Side-chain replacements in a minibinder against a PIN domain protein

The target is a predicted nucleic acid-binding protein from Bacteroidota that contains a PIN domain.

Target sequence: MNDNVFLDTNILVYSYSFTEKDKQKIARKLIAESNSYISTQVIQELLNTLTKKFGINWDNAKNAARESLQNNSLFVNNEKTIIKACEIAQKYRYSFYDSLIISAAISCNCVMLCSEDLQHGQIIEGKLKIINPFF

Starting sequence of the 86-residue binder: NNLLADNEKFRPGLSQEHLAEILAESTEKLIAEVRRAGSTPKLREIEREARELLAEIRRSVEEKTFDKKKVLKKYQEIYQKFEEQQ

The site is mostly helical. Target Tyr16, Leu50, Phe54 and Ile56 offer a hydrophobic surface to the binder's first helix and the following loop. Target Arg28 to Glu33 face the second helix, while target Ser34, Ser36 and Asn71 meet the fourth. All complexes here are modelled, and every outcome is a prediction drawn from them, not a measurement.

Would the mutant with glutamate in place of Lys9 bind better or worse than the starting design?

Result: Better, by prediction, and Glu9 is carried forward. This loop lysine only grazes target Tyr16 and Phe18, and glutamate has no steady partner. Binder Leu3 gains contacts with target Tyr14 and Ser17, so the benefit may be indirect.

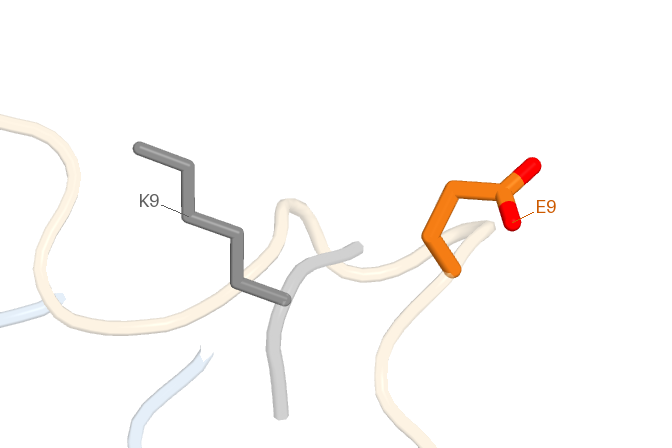
Glutamate (orange) in place of Lys9 (gray), with no target residue (blue in other close-ups) near enough to draw. Only one of the repeated predictions is pictured each time, with dashes for its possible hydrogen bonds; some don't hold up in repeat predictions, and the text doesn't count them.

Is binding better with glutamate in place of Ala5, or not?

Result: No, it is predicted to be worse than in the best design so far. Ala5, in the first helix, rests against target Phe18, whereas glutamate merely brushes target Phe54. Binder Asn7 also loses hydrogen bonds to target Asn57 and Asn60.

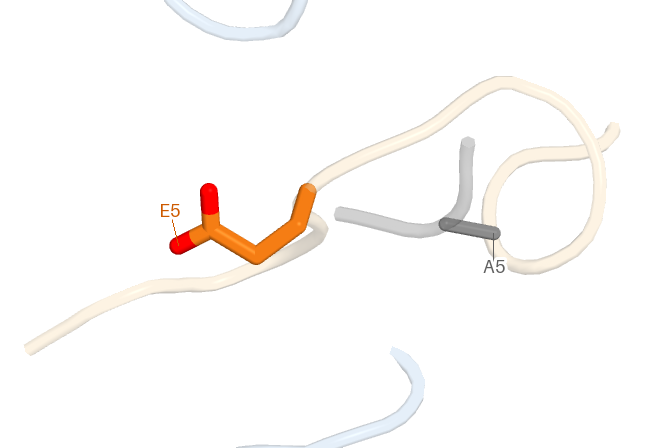
Glutamate in place of Ala5, with no target residue near enough to draw.

Does glycine in place of Ile22 make a better or a worse binder?

Result: A far worse binder, as modelled. From the second helix, isoleucine lies against target Arg28, Lys29 and Ala32. Glycine keeps none of this packing, and its flexibility may also weaken the helix.

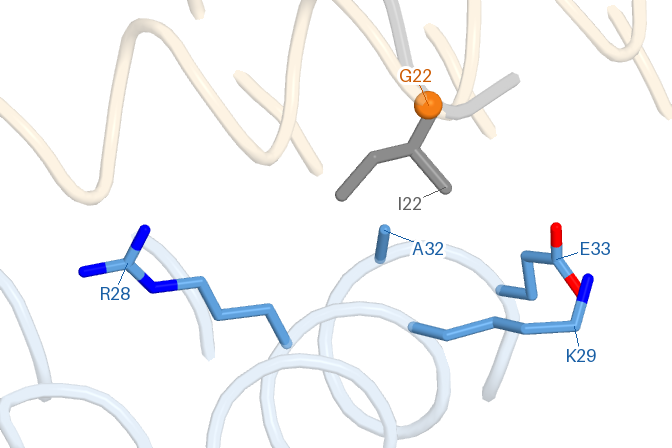
Glycine in place of Ile22, with target Arg28, Lys29, Ala32 and Glu33.

Would the mutant with methionine in place of Ala5 bind better or worse than the best design so far?

Result: Worse, by prediction. The longer side chain trades target Phe18 for Ser17 and Phe54, while binder Leu3 and Asn7 lose hydrogen bonds. The new packing apparently fails to repay the rearrangement.

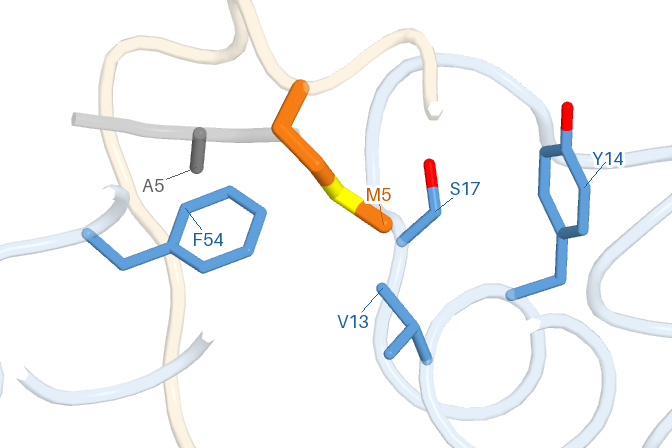
Methionine in place of Ala5, with target Val13, Tyr14, Ser17 and Phe54.

Is binding better with leucine in place of Asn7 and isoleucine in place of Lys68?

Result: No, it is computed to be far worse. Asn7, in the loop, hydrogen-bonds to target Gly55, Asn57 and Asn60. Lys68, in the fourth helix, bonds to target Ser36 and the backbone of Ile31, Ser34 and Asn71. Hydrocarbon side chains cannot make such bonds, and the mutant cannot be placed reliably on the target.

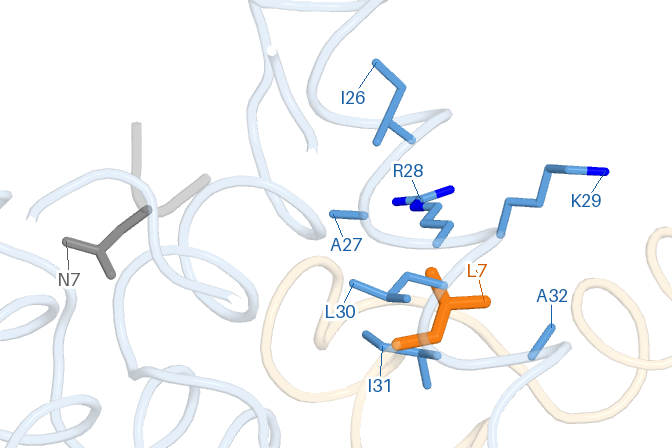
Leucine in place of Asn7, overlaid on the earlier pose, with target Ile26 to Ala32.

Do valine in place of Ala5 and glutamate in place of Pro12 make a better or a worse binder?

Result: A far worse binder is predicted. Ala5 touches target Phe18, and the loop's Pro12 meets target Tyr16, Asn63 and Ala64, but the mutant has no dependable pose. Losing proline's rigidity may matter, though the replacements cannot be separated.

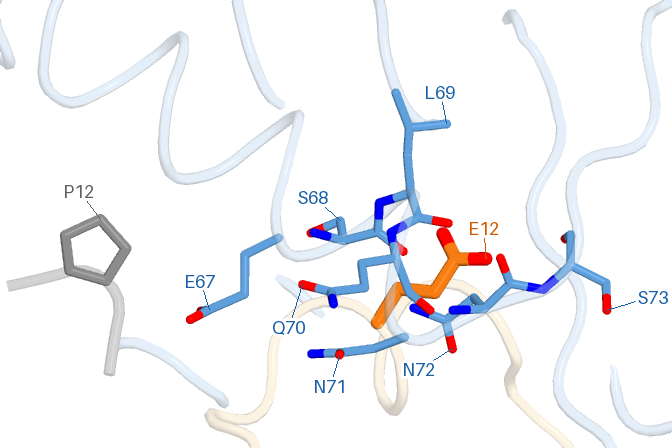
Glutamate in place of Pro12, overlaid on the earlier pose, with target Glu67 to Ser73.

Would the mutant with arginine in place of Lys68 and glutamate in place of Gln80 bind better or worse?

Result: Worse, as modelled. Arginine keeps lysine's bonds to the target backbone and adds one to Ala32, but misses Ser36, suggesting that lysine's compact tip fits better. Binder position 80, in the same helix, skims target Asn2 either way, yet its new charge could contribute.

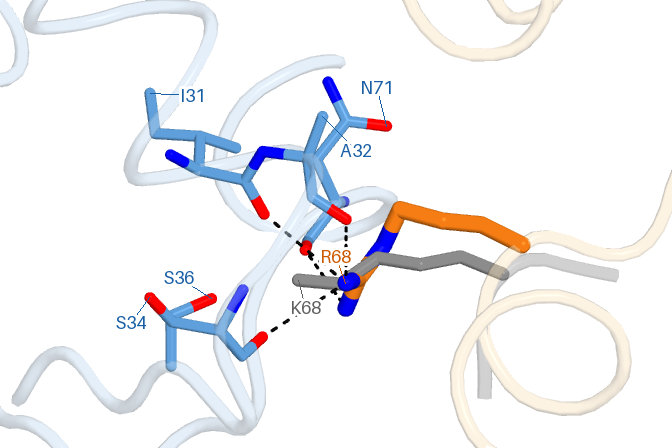
Arginine in place of Lys68, with target Ile31, Ala32, Ser34, Ser36 and Asn71.

Is binding better with leucine in place of Asn7 alone?

Result: No, the prediction is worse. Leucine settles against target Phe54 and Ile56 but gives up asparagine's hydrogen bonds. The setback is smaller than when Lys68 is also replaced, which implies that isoleucine there adds harm of its own.

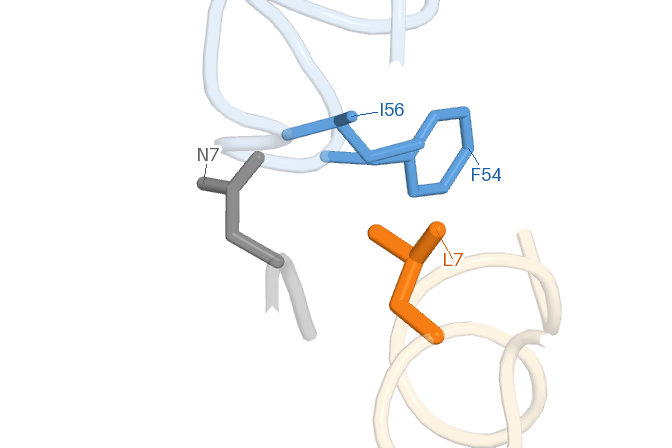
Leucine in place of Asn7, with target Phe54 and Ile56.

Do phenylalanine in place of Leu4 and proline in place of Phe10 make a better or a worse binder?

Result: A far worse binder, by prediction. Leu4 in the first helix contacts target Tyr16 and Phe54, and Phe10 in the loop contacts target Tyr16, Ile56, Asn60 and Ala64. No convincing complex emerges for the mutant. Added bulk at position 4, or a lost aromatic ring and constrained backbone at 10, could be responsible.

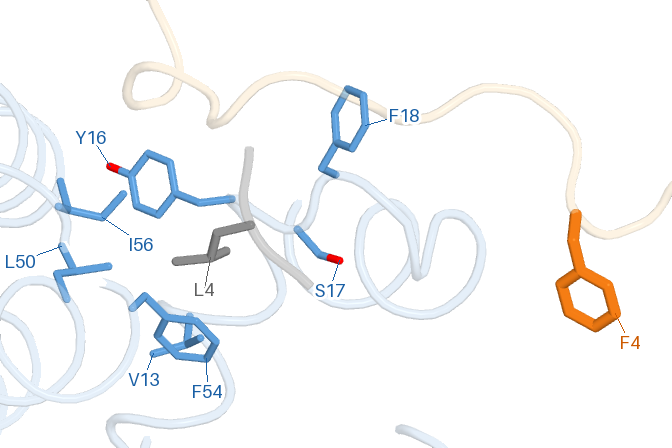
Phenylalanine in place of Leu4, overlaid on the earlier pose, with target residues including Tyr16, Phe54 and Ile56.

Would the mutant with isoleucine in place of Leu19 and tyrosine in place of Leu23 bind better or worse?

Result: Worse, as computed. In the second helix, position 19 still meets target Ala32 and Asn71, while position 23 moves from target Glu33 to Ala32 and bonds to its backbone. Binder Leu72 loses target Glu33, but the contacts do not clearly explain the decline.

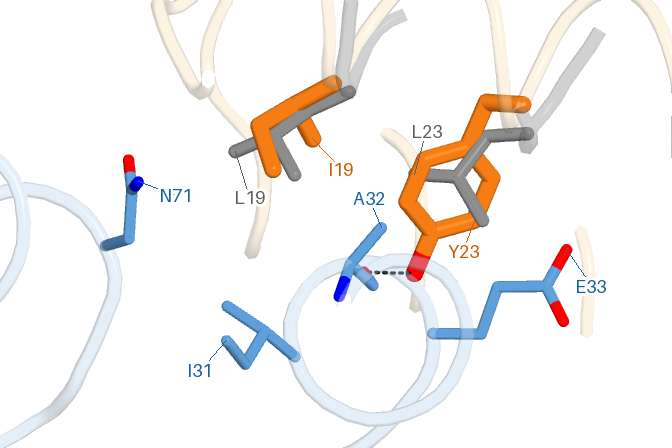
Isoleucine and tyrosine in place of Leu19 and Leu23, with target Ile31, Ala32, Glu33 and Asn71.

Is binding better with tyrosine in place of Gln76, or not?

Result: Not better; predicted binding is about the same, and Gln76 stays. Both side chains reach target Asn2 from the fourth helix. Tyrosine bonds to the backbone of target Glu33 instead of Met1, seemingly an even exchange.

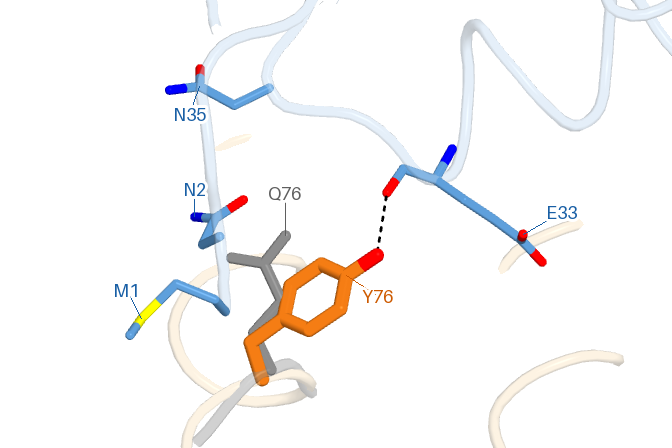
Tyrosine in place of Gln76, with target Met1, Asn2, Glu33 and Asn35.

Do tyrosine in place of Leu3 and glutamate in place of Ala5 make a better or a worse binder?

Result: A better binder is predicted, and both are carried forward. Leu3 contacts target Tyr14, Ser17 to Glu20 and Phe54, whereas tyrosine only brushes Thr19. Position 5 leaves target Phe18 for faint contact with Gly55 and Ile56. Binder Asn7 loses contacts too, but binder Pro12 gains target Leu50 and Ile56, so the loop may sit more favorably. Since Glu5 alone fares worse, Tyr3 makes the difference, at least alongside it.

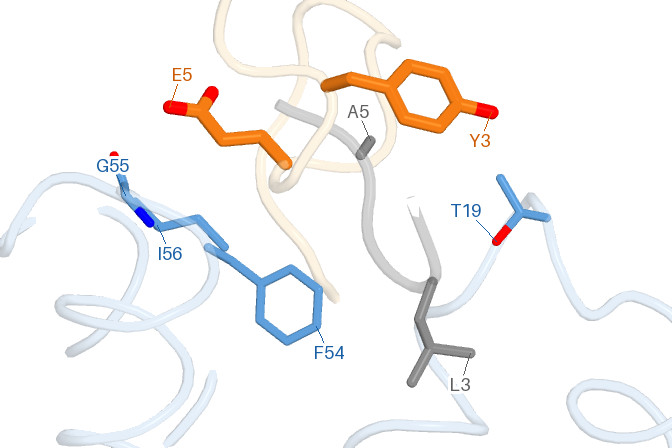
Tyrosine and glutamate in place of Leu3 and Ala5, with target Thr19, Phe54, Gly55 and Ile56.

Would the mutant with glutamine in place of Arg11 and lysine in place of Pro12 bind better or worse than the best design so far?

Result: Far worse, by prediction. Glutamine hardly reaches target Asn60, where arginine rests. Lysine gives up proline's packing against target Tyr16, Leu50 and Ile56 and just grazes Glu67. A flexible, charged residue probably suits that hydrophobic patch poorly, though either loop replacement may contribute.

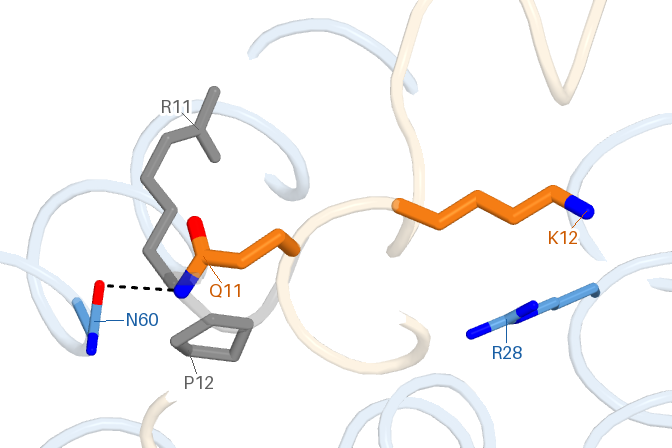
Glutamine and lysine in place of Arg11 and Pro12, with target Arg28 and Asn60.

Is binding better with glutamate in place of Asp6 and asparagine in place of Arg11?

Result: No, modelled binding is worse. Position 6, in the first helix, loses a marginal contact with target Phe18, and position 11 loses target Asn60. Binder Pro12 also leaves target Leu50 and Ile56, suggesting a shifted loop.

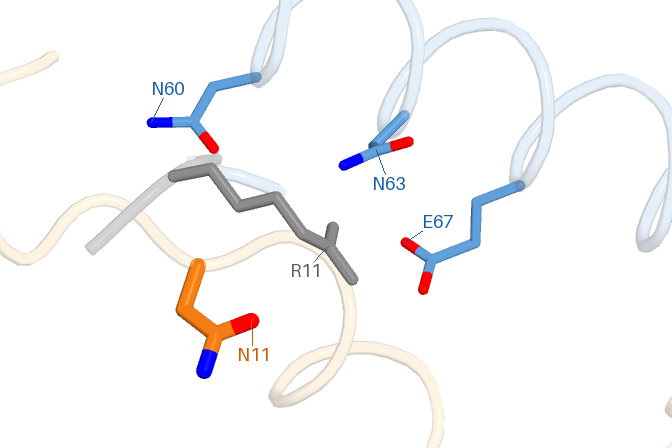
Asparagine in place of Arg11, with target Asn60, Asn63 and Glu67.

Do glutamate in place of Leu4 and asparagine in place of Arg11 make a better or a worse binder?

Result: A far worse binder, as computed. The losses at binder positions 11 and 12 recur, and position 4 lets go of target Phe54. The steeper decline than in the previous mutant suggests that this aromatic ring needs a hydrophobic partner.

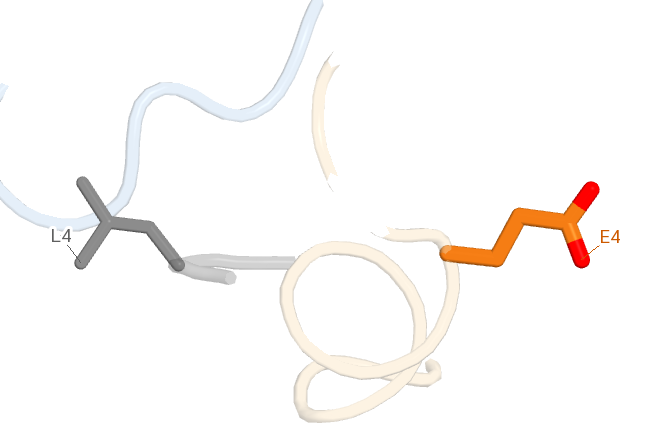
Glutamate in place of Leu4, with no target residue near enough to draw.

Would the mutant with leucine in place of the binder's Ser15 bind better or worse?

Result: Better, by prediction, and Leu15 is carried forward. Serine, early in the second helix, scarcely reaches target Glu67. Leucine lies against target Tyr16 and Arg28, probably covering nonpolar parts of both. Binder Glu9 gains target Phe18 and a salt bridge to Arg28, although binder Pro12 leaves its hydrophobic patch.

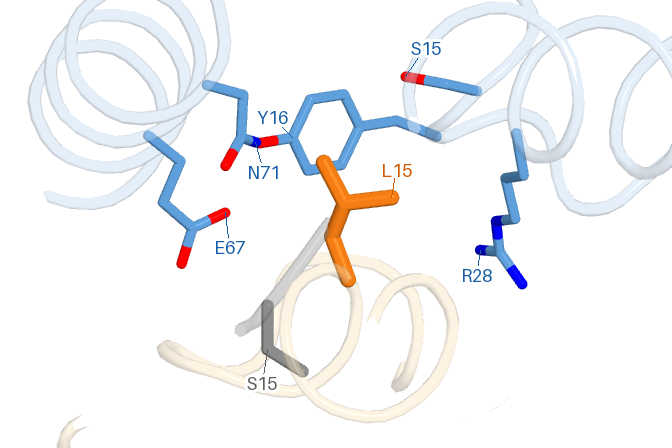
Leucine in place of binder Ser15, with target Ser15, Tyr16, Arg28, Glu67 and Asn71.

Is binding better with threonine in place of Glu9 and methionine in place of Lys69?

Result: Not better; the prediction is about the same, and neither is kept. Threonine exchanges target Phe18 and the Arg28 salt bridge for Tyr16. In the fourth helix, methionine meets target Asn71 and Asn72 just as lysine does. The salt bridge appears replaceable in this pairing.

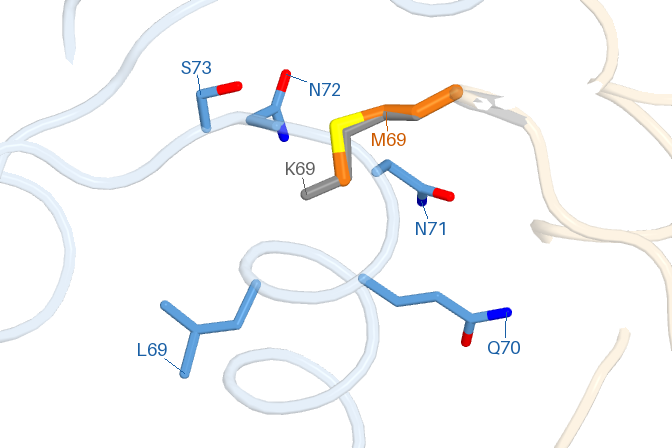
Methionine in place of Lys69, with target Leu69 to Ser73.

The best design overall carries Tyr3, Glu5, Glu9 and Leu15. It is predicted to bind far better than the start, with a confidently modelled interface.

Final sequence: NNYLEDNEEFRPGLLQEHLAEILAESTEKLIAEVRRAGSTPKLREIEREARELLAEIRRSVEEKTFDKKKVLKKYQEIYQKFEEQQ

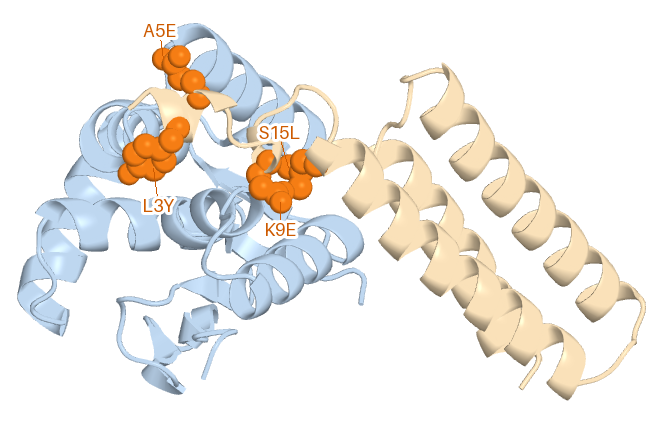
The final complex, with the target pale blue, the binder pale orange and the replaced side chains as orange spheres.

The predictions favor hydrophobic binder side chains in two areas: Leu4 and Phe10 against target Tyr16, Leu50, Phe54 and Ile56, and Leu15, Leu19, Ile22 and Leu23 along the target helix bearing Arg28 and Ala32. They also favor lysine at binder position 68, donating hydrogen bonds to the target backbone and Ser36. In the binder's loop they favor keeping Asn7, Arg11 and Pro12, although the latter two are only replaced in double mutants. Binder positions 9, 69 and 76 look more tolerant, and Glu5 is favored only in company with Tyr3. The predictions argue against glycine at 22, methionine at 5 and leucine at 7 and, less directly, against charge at 4 or 12, proline at 10 and a hydrophobic residue at 68.